Designing a minibinder for a bacterial SDR family oxidoreductase

A site that sets greasy helices beside a strand poses two chemical problems: nonpolar side chains need covering, while polar backbone groups need hydrogen-bond partners. The target, a bacterial SDR family NAD(P)-dependent oxidoreductase, presented both to a 65-residue minibinder.

Target sequence: MVNNAAISHAGKPGRPLEEVMQANRASVASLEEMRSVWETNVFGVLAVTQAFLPLLRQSKAARIVNVSSALGSLTLNSDPSWPYYGSFEVIYGASKTALNAITLSLAIELKEAKINVRAVSPGFTATALNNFQGTDTVEEGSREPIRVVLDEEGPSGVFTGPGEAMVPW

Starting binder: MIRFSAEFSDGISVTVEFDEDDPRRRRILLVGAGSNVILIDVDLDPDEVRATVRRAIDTLEEYFS

Here is the predicted structure of the unmutated complex.
């Protein structure tokens, strides 16, 4: 089962996405809210991985799939031609950037143990995270995470999105 | 189907599912809070799986205490 849910703005659903992005800009973001979101999206993910590492090392085909977002891509956020250029902020977006770094670090470290570690972007779904402003349905946004979890032979250390697209880090 | 769920402070939860009744489905699906899915494919008997999962949950309880 793939879980797409994430805390993006301290559990305040219903806010317009533009208001959330403006409030989360580096110059004005609440450090308390940032700590809360990062605790779940970054530290919690690593802590769970570390706690299960003994079992992961006993596996014949372990797979770790971290549900990230293209909004955390440093490459895309640096490109003025990207449709979402200017949306990058330090609570949700940067938390997914940090999750991507953890994903890549684990993939490199655990390669000899044959543990596959990948990041996926579920796309821009209409969820509470974006106040239902997305163009994808929840079903459409879940396809890549589900595919990747079930893909026994895919590459480790990659970031992908809808349609099996490679997403730059 | 064996299922374990634990909730911790800070909004983090773990759900572990393991189907012991179908050998071709001996997989541990770990669903962490928020942002990950971990699939572990082990060839361990169910009691060993339960003990190992308990130890991992105890470690998380200590970390988030």
């Amino acid at each position: 089962m793939v879980n797409n849910a994430a805390i993006s703005h301290a559990g305040k659903p219903g806010r317009p996405l533009e208001e959330v992005m403006q409030a989360n800009r580096a110059s004005v973001a609440s450090l308390e809210e940032m700590r809360s979101v990062w605790e779940t999206n970054v530290f919690g993910v690593l802590a769970v991985t570390q706690a299960f590492l003994p079992l992961l090392r006993q596996s014949k085909a372990a797979r770790i799939v971290n549900v990230s977002s293209a909004l955390g891509s440093l490459t895309l956020n640096s490109d003025p031609s990207w449709p979402y250029y200017g949306s990058f902020e330090v609570i949700y977006g940067a938390s997914k950037t940090a999750l991507n770094a953890i994903t890549l670090s684990l993939a490199i470290e655990l390669k000899e143990a044959k543990i596959n570690v990948r990041a996926v972007s579920p796309g821009f779904t209409a969820t509470a995270l974006n106040n239902f402003q997305g163009t994808d349905t929840v079903e459409e946004g879940s396809r890549e995470p589900i595919r990747v979890v079930l893909d026994e032979e895919g590459p480790s250390g990659v970031f992908t999105g809808p349609g099996e697209a490679m997403v730059p880090w | 189907m064996i299922r374990f769920s634990a909730e911790f402070s800070d909004g983090i939860s773990v759900t572990v599912e393991f189907d012991e009744d179908d050998p071709r489905r001996r997989r541990i699906l770990l669903v962490g809070a928020g942002s990950n899915v971990i699939l572990i494919d082990v060839d361990l008997d169910p009691d060993e799986v339960r003990a190992t999962v308990r130890r991992a949950i105890d470690t998380l309880e200590e970390y988030f205490s």

At the start, the binder's fourth strand paired with the backbone of target Lys60, Arg63 and Val65, while its helix and sheet covered target Ala47, Val48, Ala51, Phe52 and Leu55. All structures and changes in binding came from computation, not experiment. Each candidate was built on the running best, initially this design.

Candidate 1. L29N, S35A and L39E were predicted to impair binding. Binder Glu39 gained a salt bridge to target Arg63, but binder Ala35 lost the serine's hydrogen bonds to target Val67 and Lys96. The new charge pair apparently could not offset the other changes.

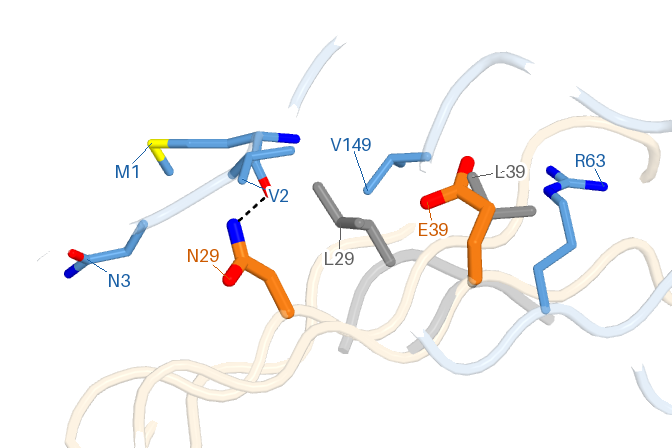
L39E and L29N with target Asn3, Arg63 and Val149; old side chains are gray, new ones orange and target residues blue. Throughout, dashed lines are the polar contacts of just the one model drawn; some don't hold up in repeat predictions, and the text doesn't count them.

Candidate 2. I12R, L39Y and I40K ranked worse. Binder Arg12 and Lys40 formed salt bridges with target Glu39 and Glu152, but binder Ile40's packing against target Leu55 and Leu56 was gone. Backbone pairing with target Arg63 moved from binder position 39 to 38, suggesting that the strand had slipped.

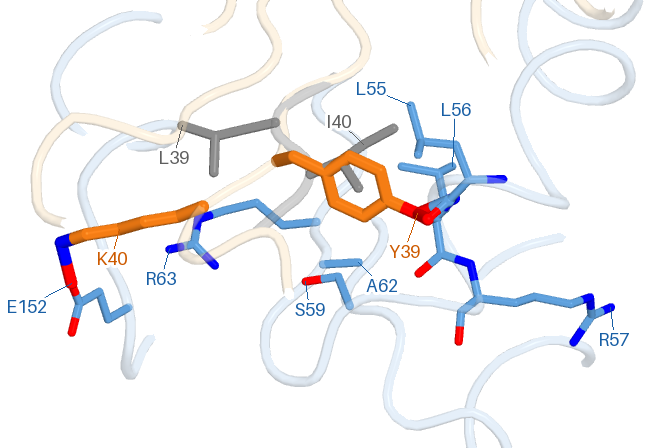
L39Y and I40K with target Leu55, Ser59, Arg63 and Glu152.

Candidate 3. V37A, L44I and F64Q brought a large predicted loss. Binder Ala37 lost the backbone bond to target Val65 and the packing against target Val149, binder Gln64 left target Ala47, and the binder shifted. Removing two nonpolar supports probably loosened its seating.

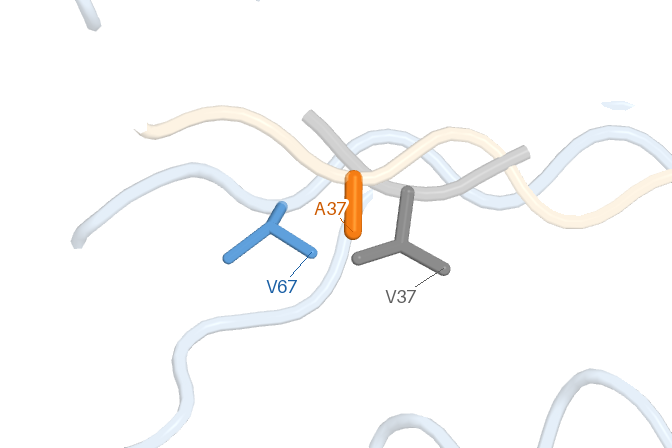
V37A near target Val67, with the old binder laid onto the new pose.

Candidate 4. L30V, G34A and L39I were predicted to improve binding and became part of the running best. Binder Val30 still met target Phe52, while binder Ala34 only grazed the surface. Binder Ile39 kept leucine's contacts and added packing against target Arg63, and binder Asp41 gained a backbone bond to target Ala61. Beta-branched residues favor strands and may have firmed the sheet, though no swap was tested alone.

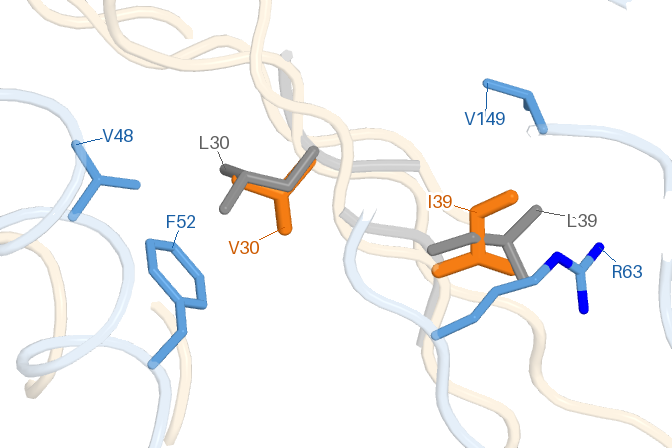
L39I and L30V with target Val48, Phe52, Arg63 and Val149.

Candidate 5. V30T, A33L and A56L were predicted to destabilize the complex greatly. Both new leucines reached target Val48, but the binder moved, and its positions 14 and 30 lost target Phe52. The added bulk may have lifted the sheet away.

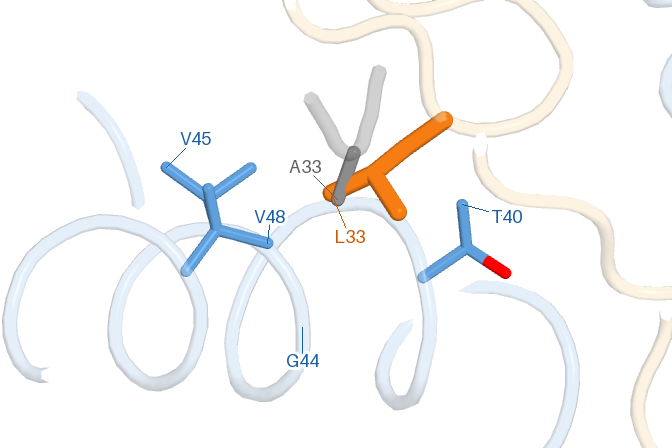
A33L with target Thr40, Gly44, Val45 and Val48.

Candidate 6. N36H, I38Y and T52I gave a predicted loss. Binder Tyr38 hydrogen-bonded to target Val45 and Thr49 but gave up isoleucine's contact with target Leu56, and binder Asp41 lost its backbone bond to target Lys60. Fitting two rings along the strand may have strained its pairing.

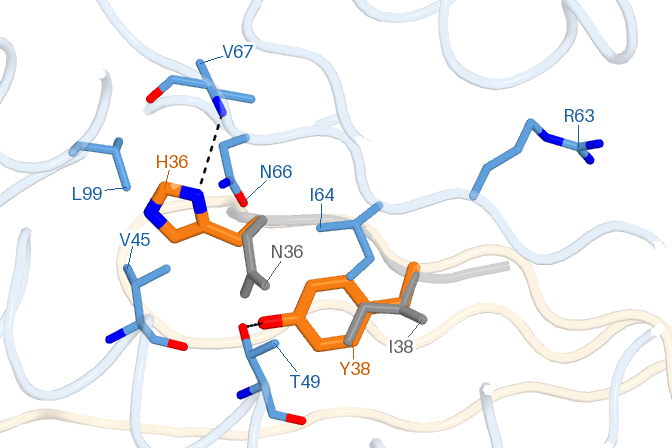
I38Y and N36H with target Val45, Thr49, Ile64 and Asn66.

Candidate 7. I40N, D41S and F64M ranked far worse. Binder Asn40 abandoned target Leu55 and Leu56, binder Ser41 no longer paired with target Lys60 and Ala61, and binder Met64 lost target Ala47 as the pose changed. An amide was probably a poor cover for two leucines.

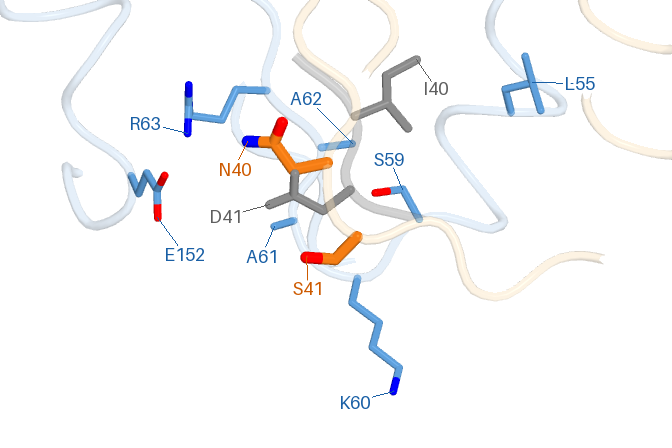
I40N and D41S with target Leu55, Ser59, Lys60 and Ala61.

Candidate 8. I12V, V42A and A56H were predicted to be very damaging. Binder His56 added a hydrogen bond to the backbone of target Ala51. However, binder Val12 lost target Glu39 and Gly44, and binder Ala42 lost target Ser59, so shortening these side chains may have cost too much packing.

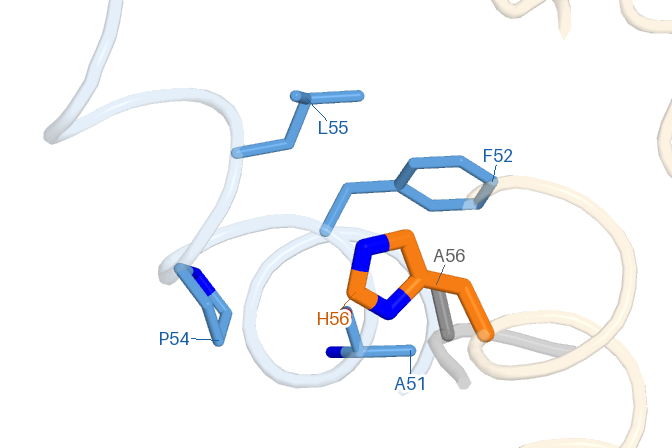
A56H with target Ala51, Phe52, Pro54 and Leu55.

Candidate 9. V30L, I39L and L60H were predicted to impair binding severely. No reliable arrangement of the complex emerged, so contacts could not explain the result. Binder Leu60 had covered target Ala47, Val48 and Ala51, a patch likely to suit polar histidine poorly.

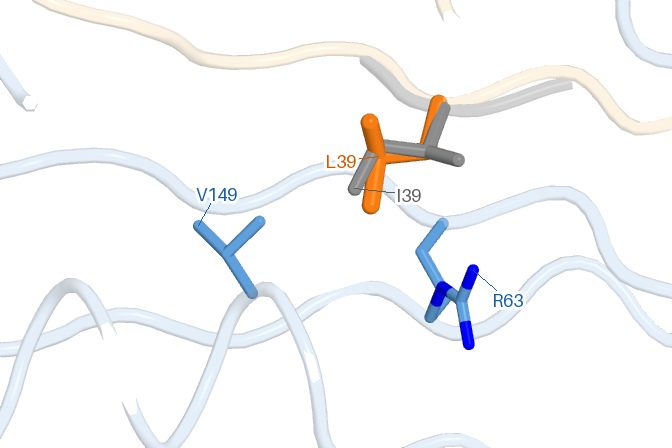
I39L with target Arg63 and Val149.

Candidate 10. A33S, A56R and Y63H were predicted to be tolerated, ranking about level with the running best, which was kept. Binder Arg56 retained packing against target Ala51 and Phe52 and hydrogen-bonded to the former's backbone. This perhaps balanced the weaker contacts of binder Ser33 and His63.

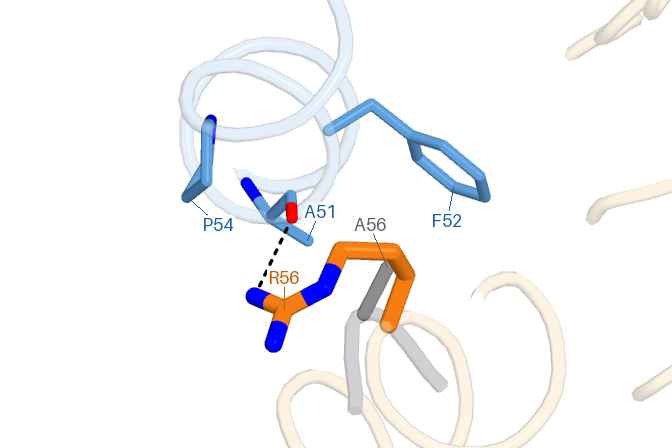
A56R with target Ala51, Phe52 and Pro54.

Candidate 11. With D10S, V30M and L60Y, the predicted loss was large. Binder Tyr60 kept only target Ala47 of leucine's partners, and binder positions 14 and 30 lost target Phe52. The larger side chains seemed to fit the target helix poorly.

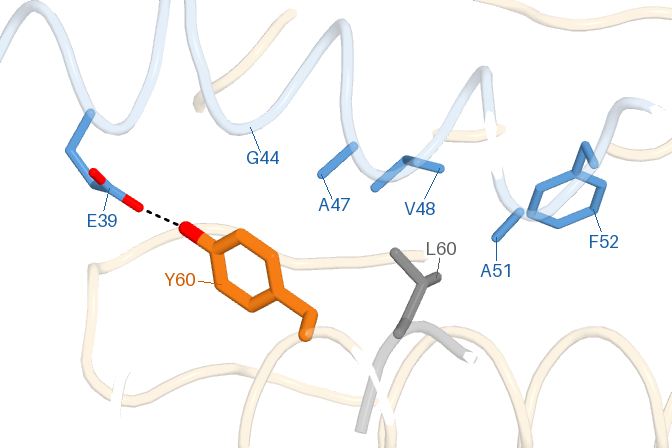
L60Y with target Ala47, Val48, Ala51 and Phe52.

Candidate 12. V30L, I39L and L44F ranked far worse. Binder Phe44 settled against target Leu55 and Gln58, and binder Leu39 kept isoleucine's partners, but binder Leu30 lost target Phe52 and binder Ile28 lost target Leu55. Both candidates that restored these two leucines fared badly, consistent with a preference for beta-branching.

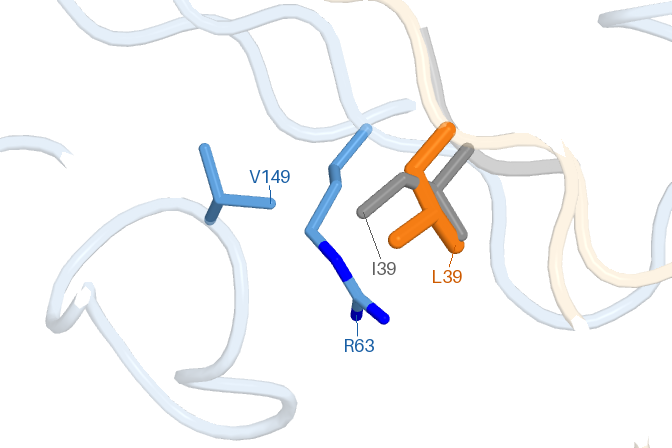
I39L beside target Arg63 and Val149.

Candidate 13. L44I, A56G and Y63R were predicted to destabilize the complex. Binder Gly56 lost most of alanine's contact with target Ala51 and Phe52, while binder Arg63 kept a hydrogen bond to target Gln50 but left target Ala47. Flexible glycine may also have weakened the binder's helix.

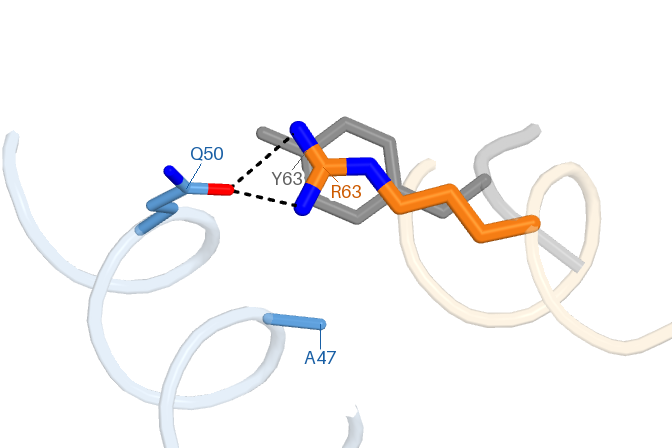
Y63R with target Ala47 and Gln50.

Candidate 14. N36Y and V37W were predicted to be damaging. Binder Trp37 kept valine's contacts and reached target Val67 and Pro145, while binder Tyr36 traded target Asn66 for Val48. Binder Ala33 lost target Gly44 and Val45, suggesting that the rings displaced neighboring packing.

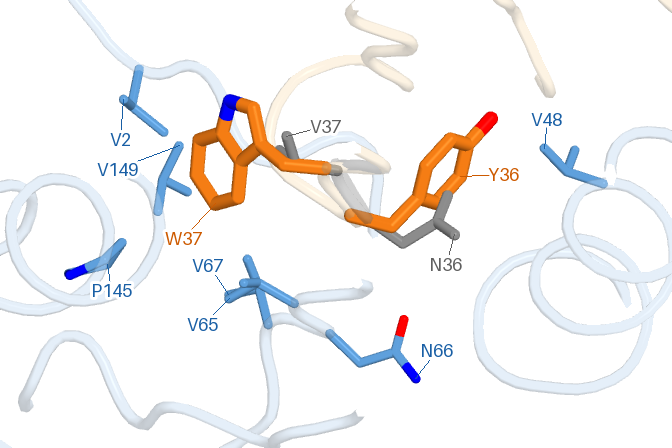
V37W and N36Y with target Val48, Asn66, Val67 and Pro145.

Candidate 15. A33P, N36Q and T59D produced a predicted gain and were carried forward. Binder Pro33 extended alanine's packing to target Val48. Binder Gln36, one carbon longer than asparagine, hydrogen-bonded to target Thr49 and Asn66. Together these plausibly outweighed the contact with target Ala51 lost at binder position 59.

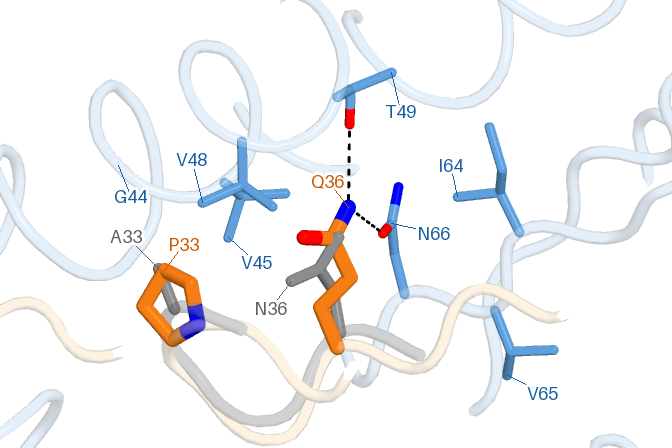
N36Q and A33P with target Val45, Val48, Thr49 and Asn66.

Candidate 16. I28L, D47P and V49Q ranked worse than the new running best. Binder Leu28 only brushed target Leu55, where isoleucine had packed. Binder positions 47 and 49 had no lasting target contact before or after, so any cost there may have arisen within the binder's helix.

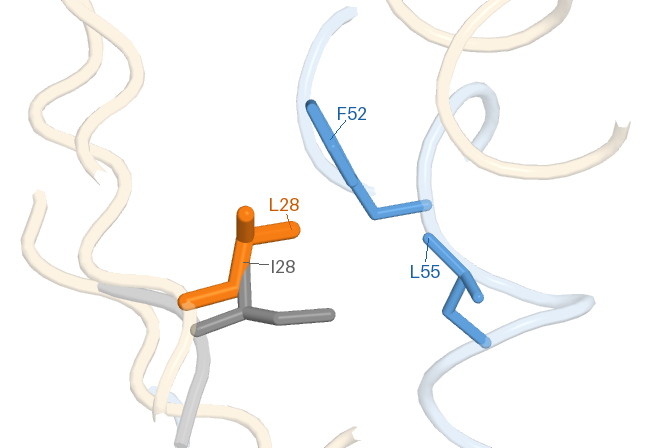
I28L with target Phe52 and Leu55.

Candidate 17. S5T and I28L left predicted binding about unchanged and were not kept. Binder Leu28 exchanged target Leu55 for Phe52, and binder position 5 stayed off the interface. This hinted that the previous loss owed more to the helix swaps than to I28L.

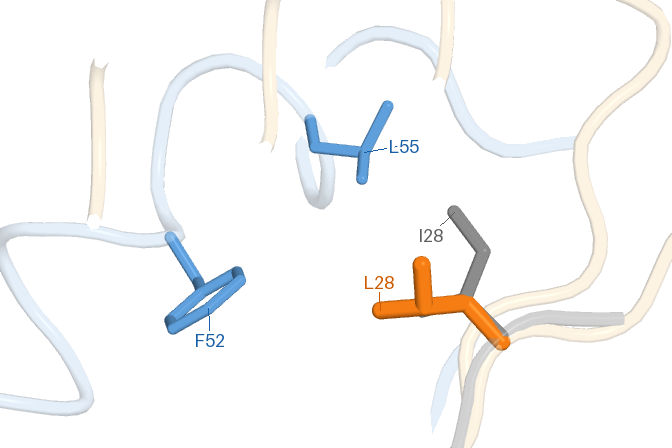
I28L beside target Phe52 and Leu55.

Candidate 18. I2E and F8L were predicted to be advantageous and were retained. Neither position, both in the binder's first strand, held a steady contact with the target before or after. Contacts did not explain the gain, which might have reflected the binder's own folding.

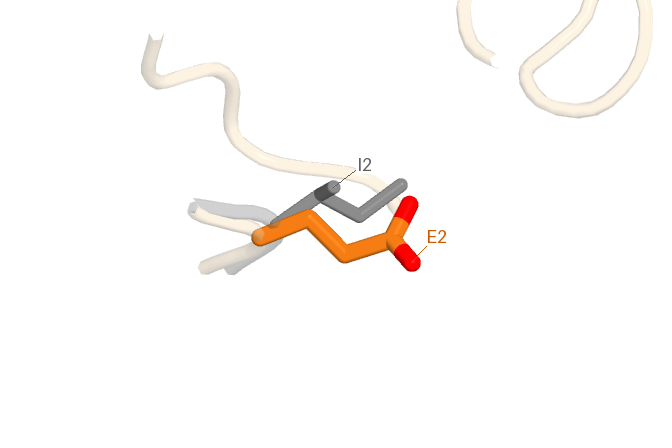
I2E, with no target residue near enough to draw.

Candidate 18 was the overall best and ranked far better than the start. It carried I2E, F8L, L30V, A33P, G34A, N36Q, L39I and T59D, and its interface was predicted with confidence.

Final binder: MERFSAELSDGISVTVEFDEDDPRRRRILVVGPASQVIIIDVDLDPDEVRATVRRAIDDLEEYFS

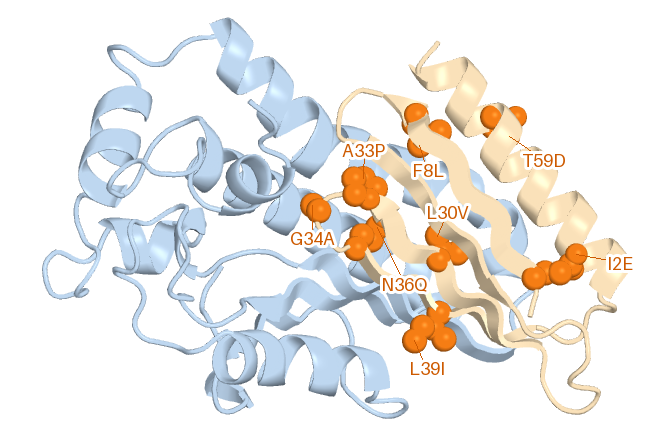
The final complex, with the target pale blue, the binder pale orange and side chains that differ from the start as orange spheres.

The predictions favored a binder strand paired with the target's backbone through binder Val37, Ile39 and Asp41, with nonpolar binder Ile38 and Ile40 covering target Ile64, Leu55 and Leu56. Against the target's helical face they favored compact nonpolar side chains: binder Val30 on target Phe52, binder Pro33 on target Gly44, Val45 and Val48, and binder Leu60 on target Ala47, Val48 and Ala51, with binder Phe64 alongside. Binder Gln36 supplied an amide that reached target Thr49 and Asn66. Binder position 56 suited alanine, though arginine was tolerated in one combination.

The predictions disfavored candidates with rings at binder positions 36 to 39 or 60, polar residues at 40, or trimmed side chains at 37 and 42. New salt bridges did not rescue candidates that lost packing or backbone pairing. Because the swaps came in groups, these preferences remained inferences about combinations.